# Exploring antibody changes against a subtilisin inhibitor domain

The target is a subtilisin inhibitor domain-containing protein from Streptosporangium saharense.

Target sequence: MRTVKIVATVLTLTAATMPSPLSGAVSESAVTLSLSVGDSPARSVLLRCDRDDSRPSFATACGMLGRFGGDLTRMTYDIDMICDEERVPHTVSASGTWEGRAVRFEHTYDNRCELTALTGPVFSF

Starting antibody Fv, numbered sequentially along each chain: VH: QITLKESGPTLVKPTQTLTLTCTFSGFSFSTSGVTISWIRQPPGKALEWLASIDYSDSKGNNPSLKSRLTVTKDTSKNQVVLTMTNMDPVDTATYYCARHGSIIGDGRRHYVWGQGTLVTVSS VL: DIQMTQSPSSLSTSVGDRVTITCRASQGIRHLLAWYQQKPGKAPKLLIYAASNLQSGVASRFSGSGSGTDFTFTISSLQPEDVATYFCQQKSVYPRTFGQGTKLEIK

Backbone model:
Amino acid sequence: MRTVKIVATVLTLTAATMPSPLSGAVSESAVTLSLSVGDSPARSVLLRCDRDDSRPSFATACGMLGRFGGDLTRMTYDIDMICDEERVPHTVSASGTWEGRAVRFEHTYDNRCELTALTGPVFSF
Amino acid sequence: QITLKESGPTLVKPTQTLTLTCTFSGFSFSTSGVTISWIRQPPGKALEWLASIDYSDSKGNNPSLKSRLTVTKDTSKNQVVLTMTNMDPVDTATYYCARHGSIIGDGRRHYVWGQGTLVTVSS
Amino acid sequence: DIQMTQSPSSLSTSVGDRVTITCRASQGIRHLLAWYQQKPGKAPKLLIYAASNLQSGVASRFSGSGSGTDFTFTISSLQPEDVATYFCQQKSVYPRTFGQGTKLEIK
């Protein structure tokens, strides 16, 4: 009981339960987005959604990610688009943090239409 | 308020051509992101996608029926027309038109179906 | 074409009960599955999109889960107005295909 008091105080209050304000962990949303079209070199941007950004495309992409809680495997934008374009692989990835949680996503879409149908403006850089 | 209504014959004979018109209101087909689809449901059976046409005149047809289907639009009349050739009693179904759009863009869900029209194919 | 198989084909249960309907795709469709409700004489109404997202204006007792090939639709507490046929639809590839439906009735 004596030793548990010291351990319980430290473990219960400091080690096992993190303080609510984890140095921006809930507010941190910074995701590196990458797009490669066909055999072309990948392009990448750092998307910051935890602060103001003057780029309109970043604000729109952040809104899209926010609707799905940063989980790109759940995204849809306009799934009923009619995609009759030829296959030109669009390989995308997302890596970083969304509201303090790790984000890791990679997928290859058959063409630009499919990419847009599922991800909308997120990879339009 | 977005509405769609199917119109056309309710009874056709085998081998005849069916022409159905979808008349809609509350949106313009000249605006990006609008797709109209034709879907049918035989009595007591699953829904079957037939054809779609979008604002840019891109079209899709169910491959199992592709040679029988034509879909066109008239943006000035707010209409989409389905033509289905060589009707057979197995084509007896309720025919729906539906408007599809971005579910999650900045805009509204615009996932609206017409009331449907029963087309019976019988001698 | 991707075949969608629903189970059960019909279900009779009591008001307040939990209802579970399953849908299996013949090949992977990721999260690209929708659930519809169709009442007699009416057009289908979208309830769930992208496997787990509740459509705006739909009651919170409806939910969906799953990915890949196996999907589940749940009504947490059945209400009298939920008597209907329920369909899944895959939106991964064309042609879009639907499950055969599950007819839900009150005992």

All structures and outcomes here come from computed models of the complex, and none was measured.

## Light H31->L

What happens when leucine replaces this histidine in CDR-L1? The mutant ranks far worse than the starting design, which remains the working design.

Light H31 lies against target T73, R74 and M75 and hydrogen bonds to their backbone. With leucine, the model finds no reliable arrangement of the complex. A hydrocarbon side chain cannot make these bonds, so it probably leaves polar backbone groups covered but without a partner.

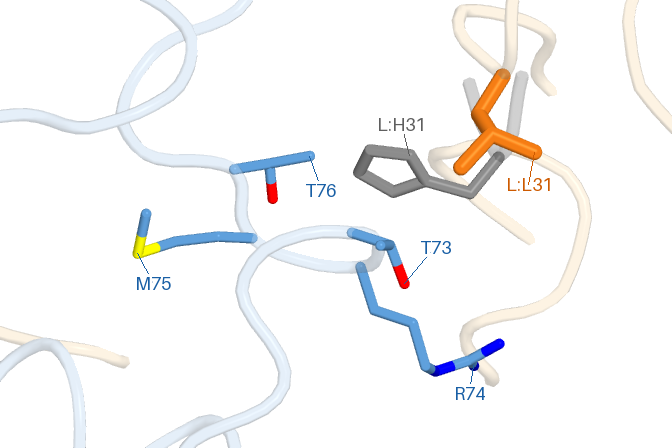
Light H31->L beside target T73, R74, M75 and T76, with the old side chain in gray, the new one in orange and target residues in blue. Each close-up shows one of several predicted models, with close polar atoms joined by dashes; only those that persist from model to model count as bonds in the text.

## Heavy G33->R

How does a long, positive arginine fare in place of a glycine in CDR-H1? It ranks about the same, and the working design keeps glycine.

Both residues only graze target D78, and the arginine forms no salt bridge with it. Elsewhere, the backbone of heavy G105 loses its hydrogen bond to target R67, while heavy R109 comes close to that same positive residue. Placing a charge near its opposite does not ensure that they pair.

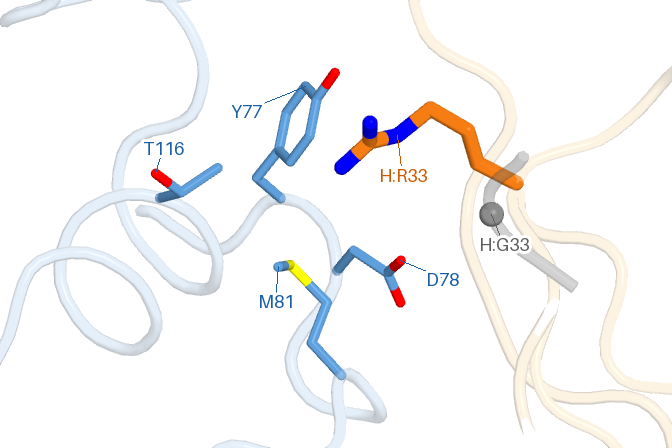
Heavy G33->R with target Y77, D78, M81 and T116.

## Heavy D54->W

What if the aspartate in CDR-H2 becomes tryptophan? The result ranks far worse and is dropped.

Heavy D54 rests against target I82. A hydrophobic ring might seem a natural neighbor for isoleucine, but the mutant cannot be placed on the target with confidence. Tryptophan may be too large for the space, or the loop may depend on a short polar residue here.

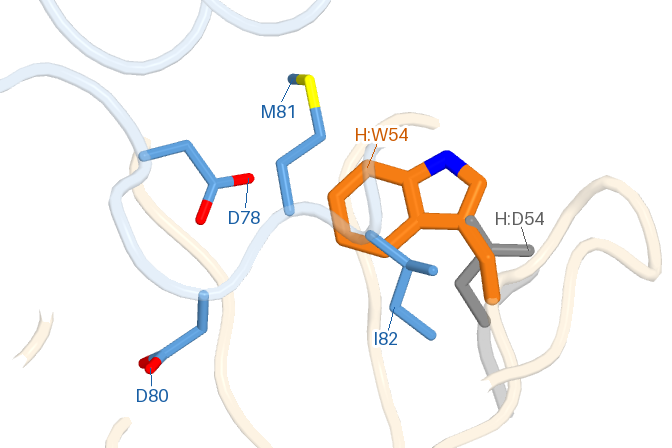
Heavy D54->W near target D78, D80, M81 and I82.

## Light H31->N

Can a polar asparagine stand in for the CDR-L1 histidine? This mutant also ranks far worse, so histidine stays.

Asparagine could in principle hydrogen bond to the backbone of target T73 through M75, yet no dependable complex emerges. Taken with the leucine result, this suggests that neither bulk nor polarity is sufficient alone. The histidine ring probably supplies a packing surface while holding its polar atoms at a suitable reach.

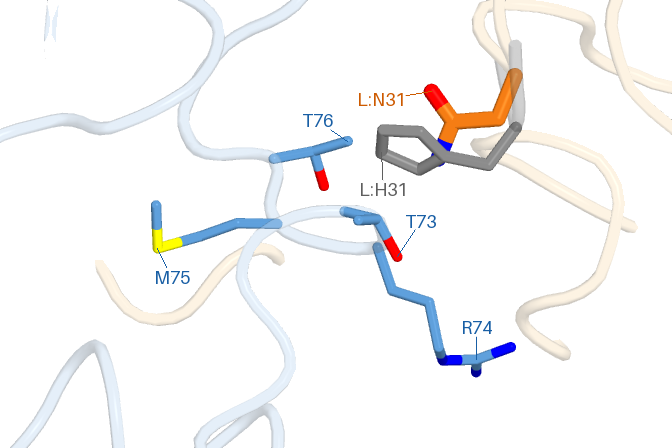
Light H31->N alongside target T73, R74, M75 and T76.

## Light R30->I

Where does isoleucine in place of the neighboring CDR-L1 arginine leave the design? It ranks far worse, and the change is discarded.

Light R30 leans on target H107, hydrogen bonds to it and forms a salt bridge with target E114. Isoleucine is shorter, branched and nonpolar, so it can offer neither polar interaction. Their loss is a likely cause, although the mutant's modelled position is too uncertain to inspect.

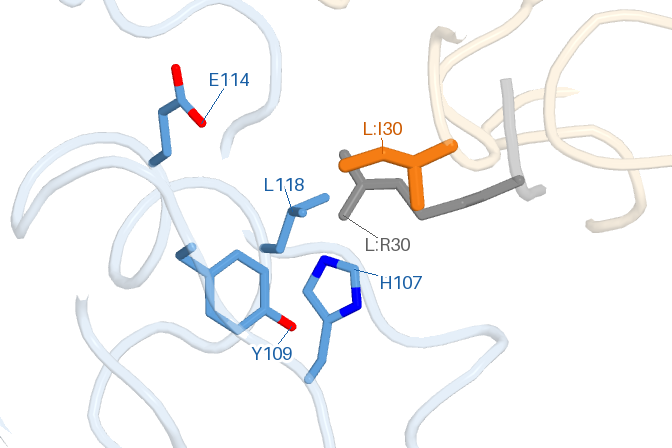
Light R30->I with target H107, Y109, E114 and L118.

## Heavy S58->D

What does a negative charge do at this CDR-H2 serine? With aspartate the design ranks far worse, so the change is not kept.

Heavy S58 touches target I82, while the mutant has no trustworthy placement. The surrounding target loop is rich in acids, including D80, D84 and E85, which makes repulsion of an added carboxylate a plausible explanation.

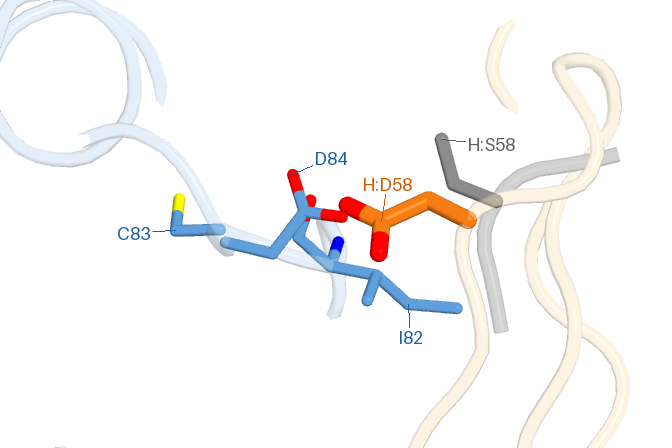
Heavy S58->D laid onto the earlier design's pose, near target I82, C83 and D84.

## Heavy D54->F

How does phenylalanine, a smaller aromatic than tryptophan, fare at this CDR-H2 site? It ranks worse than the working design, though the drop is less severe than with tryptophan. Aspartate stays.

The contact between heavy D54 and target I82 again gives way to an uncertain complex. Both aromatics add bulk and remove a charge, so these mutants cannot tell us which matters more.

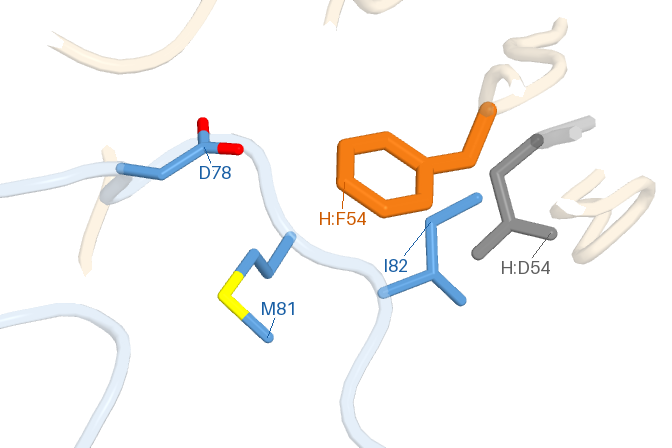
Heavy D54->F beside target D78, M81 and I82.

## Light L32->Y

What follows from exchanging the CDR-L1 leucine for tyrosine? The mutant ranks worse, and leucine is retained.

Light L32 makes a hydrophobic contact with L118, in a target helix. With tyrosine, the prediction does not settle on a convincing fit. Its longer, rigid ring and polar tip may be hard to accommodate where aliphatic side chains meet.

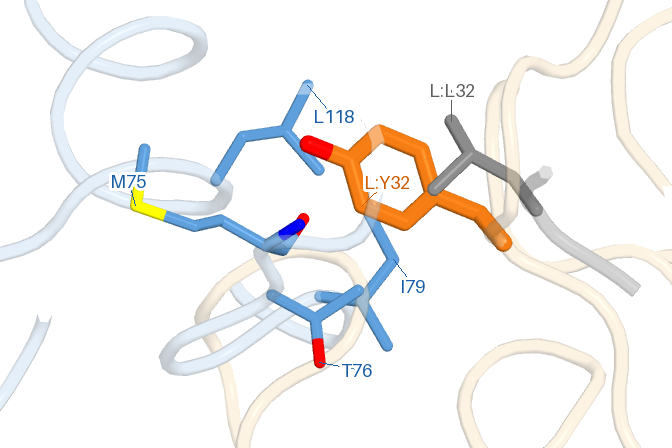
Light L32->Y overlaid on the earlier design's pose, with target M75, T76, I79 and L118.

## Light R30->H

Can histidine, which also donates hydrogen bonds, replace the CDR-L1 arginine? It ranks far worse, leaving the working design unchanged.

Arginine engages both target H107 and E114, whereas the mutant gives no reliable contacts to compare. Histidine is shorter and mostly uncharged at neutral pH. Since isoleucine also fares badly, the position seems to need length and positive charge.

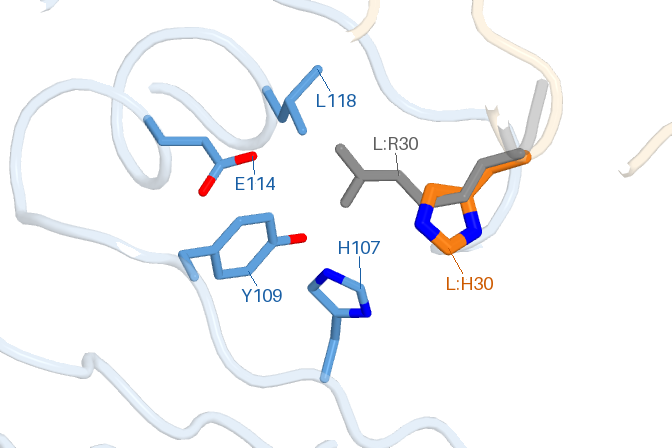
Light R30->H placed on the earlier design's pose, with target H107, Y109, E114 and L118.

## Heavy H100->R

What happens when arginine replaces this histidine in CDR-H3? The design ranks worse, and the change is set aside.

Heavy H100 sits against target D80 and hydrogen bonds to it. Arginine might be expected to add a salt bridge, but the modelled complex becomes doubtful. Light K91 already pairs with target D80, so another long, positive side chain may crowd the site.

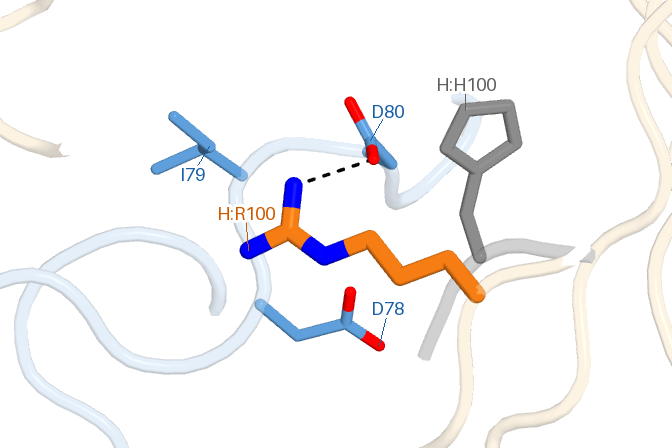
Heavy H100->R near target D78, I79 and D80.

## Heavy S58->K

What does a positive lysine do at the CDR-H2 serine? This mutant ranks better and becomes the working design.

Lysine keeps the serine's contact with target I82. Elsewhere, heavy I103 comes to rest on target Y77, while hydrogen bonds disappear between the heavy G105 backbone and target R67, and between light N53 and target R74.

The lysine shows no salt bridge at this stage, so its direct contacts do not explain the gain. Still, the opposite results for aspartate and lysine suggest that positive charge suits this acidic stretch of the target.

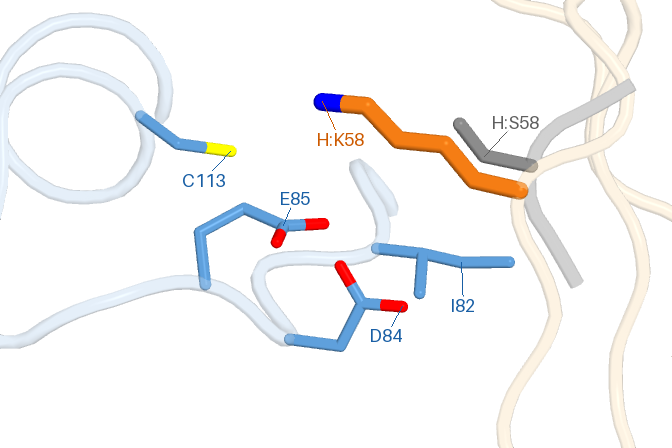
Heavy S58->K with target I82, D84, E85 and C113.

## Heavy G60->L

With heavy K58 in place, how does leucine fare at a nearby CDR-H2 glycine? It ranks better, and the working design now carries both changes.

Glycine hardly reaches target I82, whereas leucine settles against it, plausibly covering more of its hydrophobic surface. Heavy R109 also gains a hydrogen bond to target T76, and light N53 recovers its bond to target R74. The benefit may therefore include a small adjustment of the wider interface.

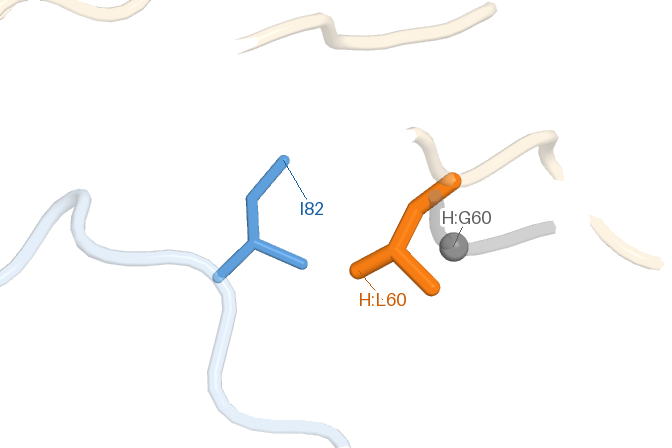
Heavy G60->L next to target I82.

## Heavy H100->S

What if the CDR-H3 histidine shrinks to serine? The mutant ranks better, so serine joins the working design.

By this point heavy H100 touches target D80 but no longer hydrogen bonds to it. Serine keeps the contact and restores the bond. New packing appears between heavy I103 and target F68, heavy I104 and target M64, and light Y49 and target T76, although heavy R109 loses its bond to target T76.

A small hydroxyl-bearing side chain may satisfy the carboxylate while letting the surfaces draw closer. That reading also fits the poorer result with bulky arginine, though it was tried in an earlier design.

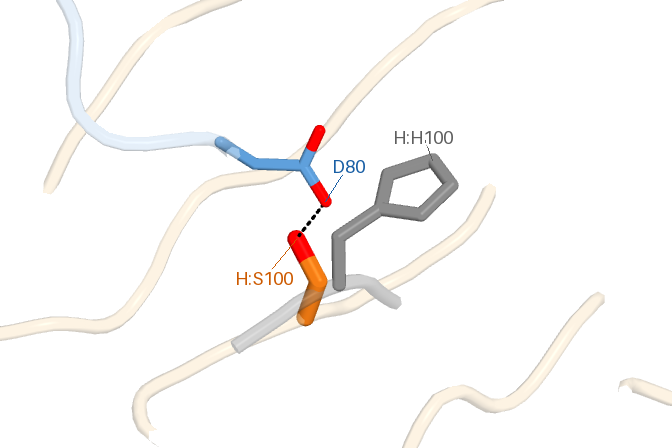
Heavy H100->S beside target D80.

## Light Y94->Q

How does glutamine compare with this tyrosine in CDR-L3? It ranks worse, and the working design keeps tyrosine.

Light Y94, which bonds to the backbone of target M81 in the starting design, now only brushes target D80 and M81. Glutamine makes no consistent contact at all. The mutant also loses a salt bridge that heavy K58 has by now formed with target D84, the bond from heavy S100 to target D80, and the contact of heavy S102 with target Y77.

In exchange, heavy T35 meets target I82 and heavy Y111 hydrogen bonds to target D80, apparently without making up the loss. The tyrosine may help position its neighbors despite touching the target so lightly.

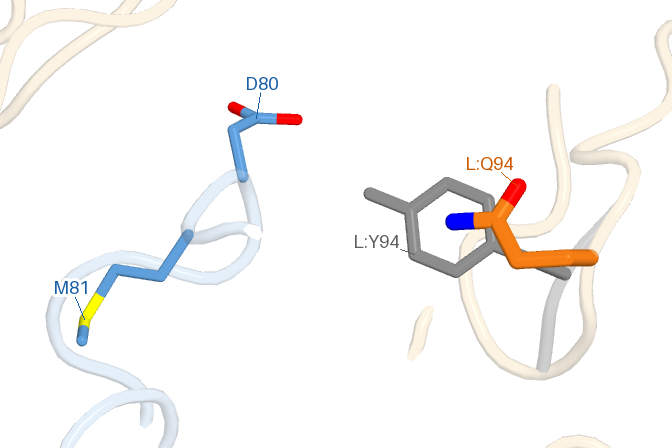
Light Y94->Q with target D80 and M81.

## The resulting design

The best design overall carries heavy S58->K/G60->L/H100->S with an unchanged light chain. It ranks far better than the start, and its interface is predicted with confidence.

Final sequence: VH: QITLKESGPTLVKPTQTLTLTCTFSGFSFSTSGVTISWIRQPPGKALEWLASIDYSDKKLNNPSLKSRLTVTKDTSKNQVVLTMTNMDPVDTATYYCARSGSIIGDGRRHYVWGQGTLVTVSS VL: DIQMTQSPSSLSTSVGDRVTITCRASQGIRHLLAWYQQKPGKAPKLLIYAASNLQSGVASRFSGSGSGTDFTFTISSLQPEDVATYFCQQKSVYPRTFGQGTKLEIK

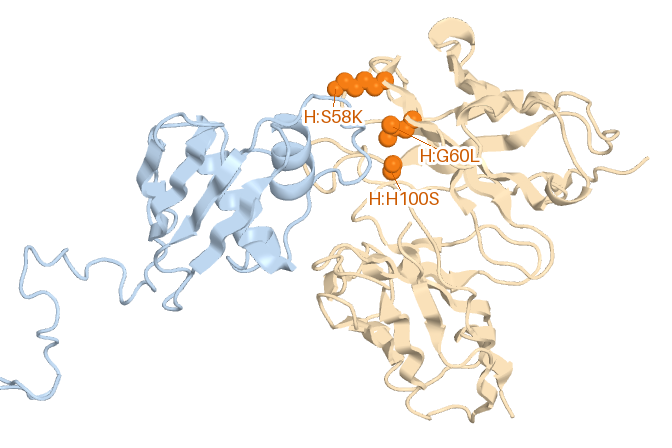
The whole final complex, with the target in pale blue, the binder in pale orange and the side chains that differ from the start as orange spheres.

## What this target wants from a binder

The predictions favor a binder that surrounds the acidic target loop from Y77 to D84. Target D80 takes salt bridges from light K91 and R96 and a hydrogen bond from the small heavy S100, while heavy T35 bonds to its backbone. Target I82 is held by a short heavy D54, a hydrophobic heavy L60 and a long, positive heavy K58, which also pairs with target D84.

Beside this core, the models favor hydrophobic side chains at heavy I103 and I104, covering target M64, F68 and Y77, and at light L32, against target I79 and L118. They prefer histidine at light 31 for the backbone of target T73 and M75, and arginine at light 30 for target H107. Polar light S52 and N53 hydrogen bond to target R74.

The predictions argue against aromatics at heavy 54, negative charge at heavy 58, arginine at heavy 100 and tyrosine at light 32. They also favor keeping light R30, H31 and Y94, where every replacement tried ranks worse.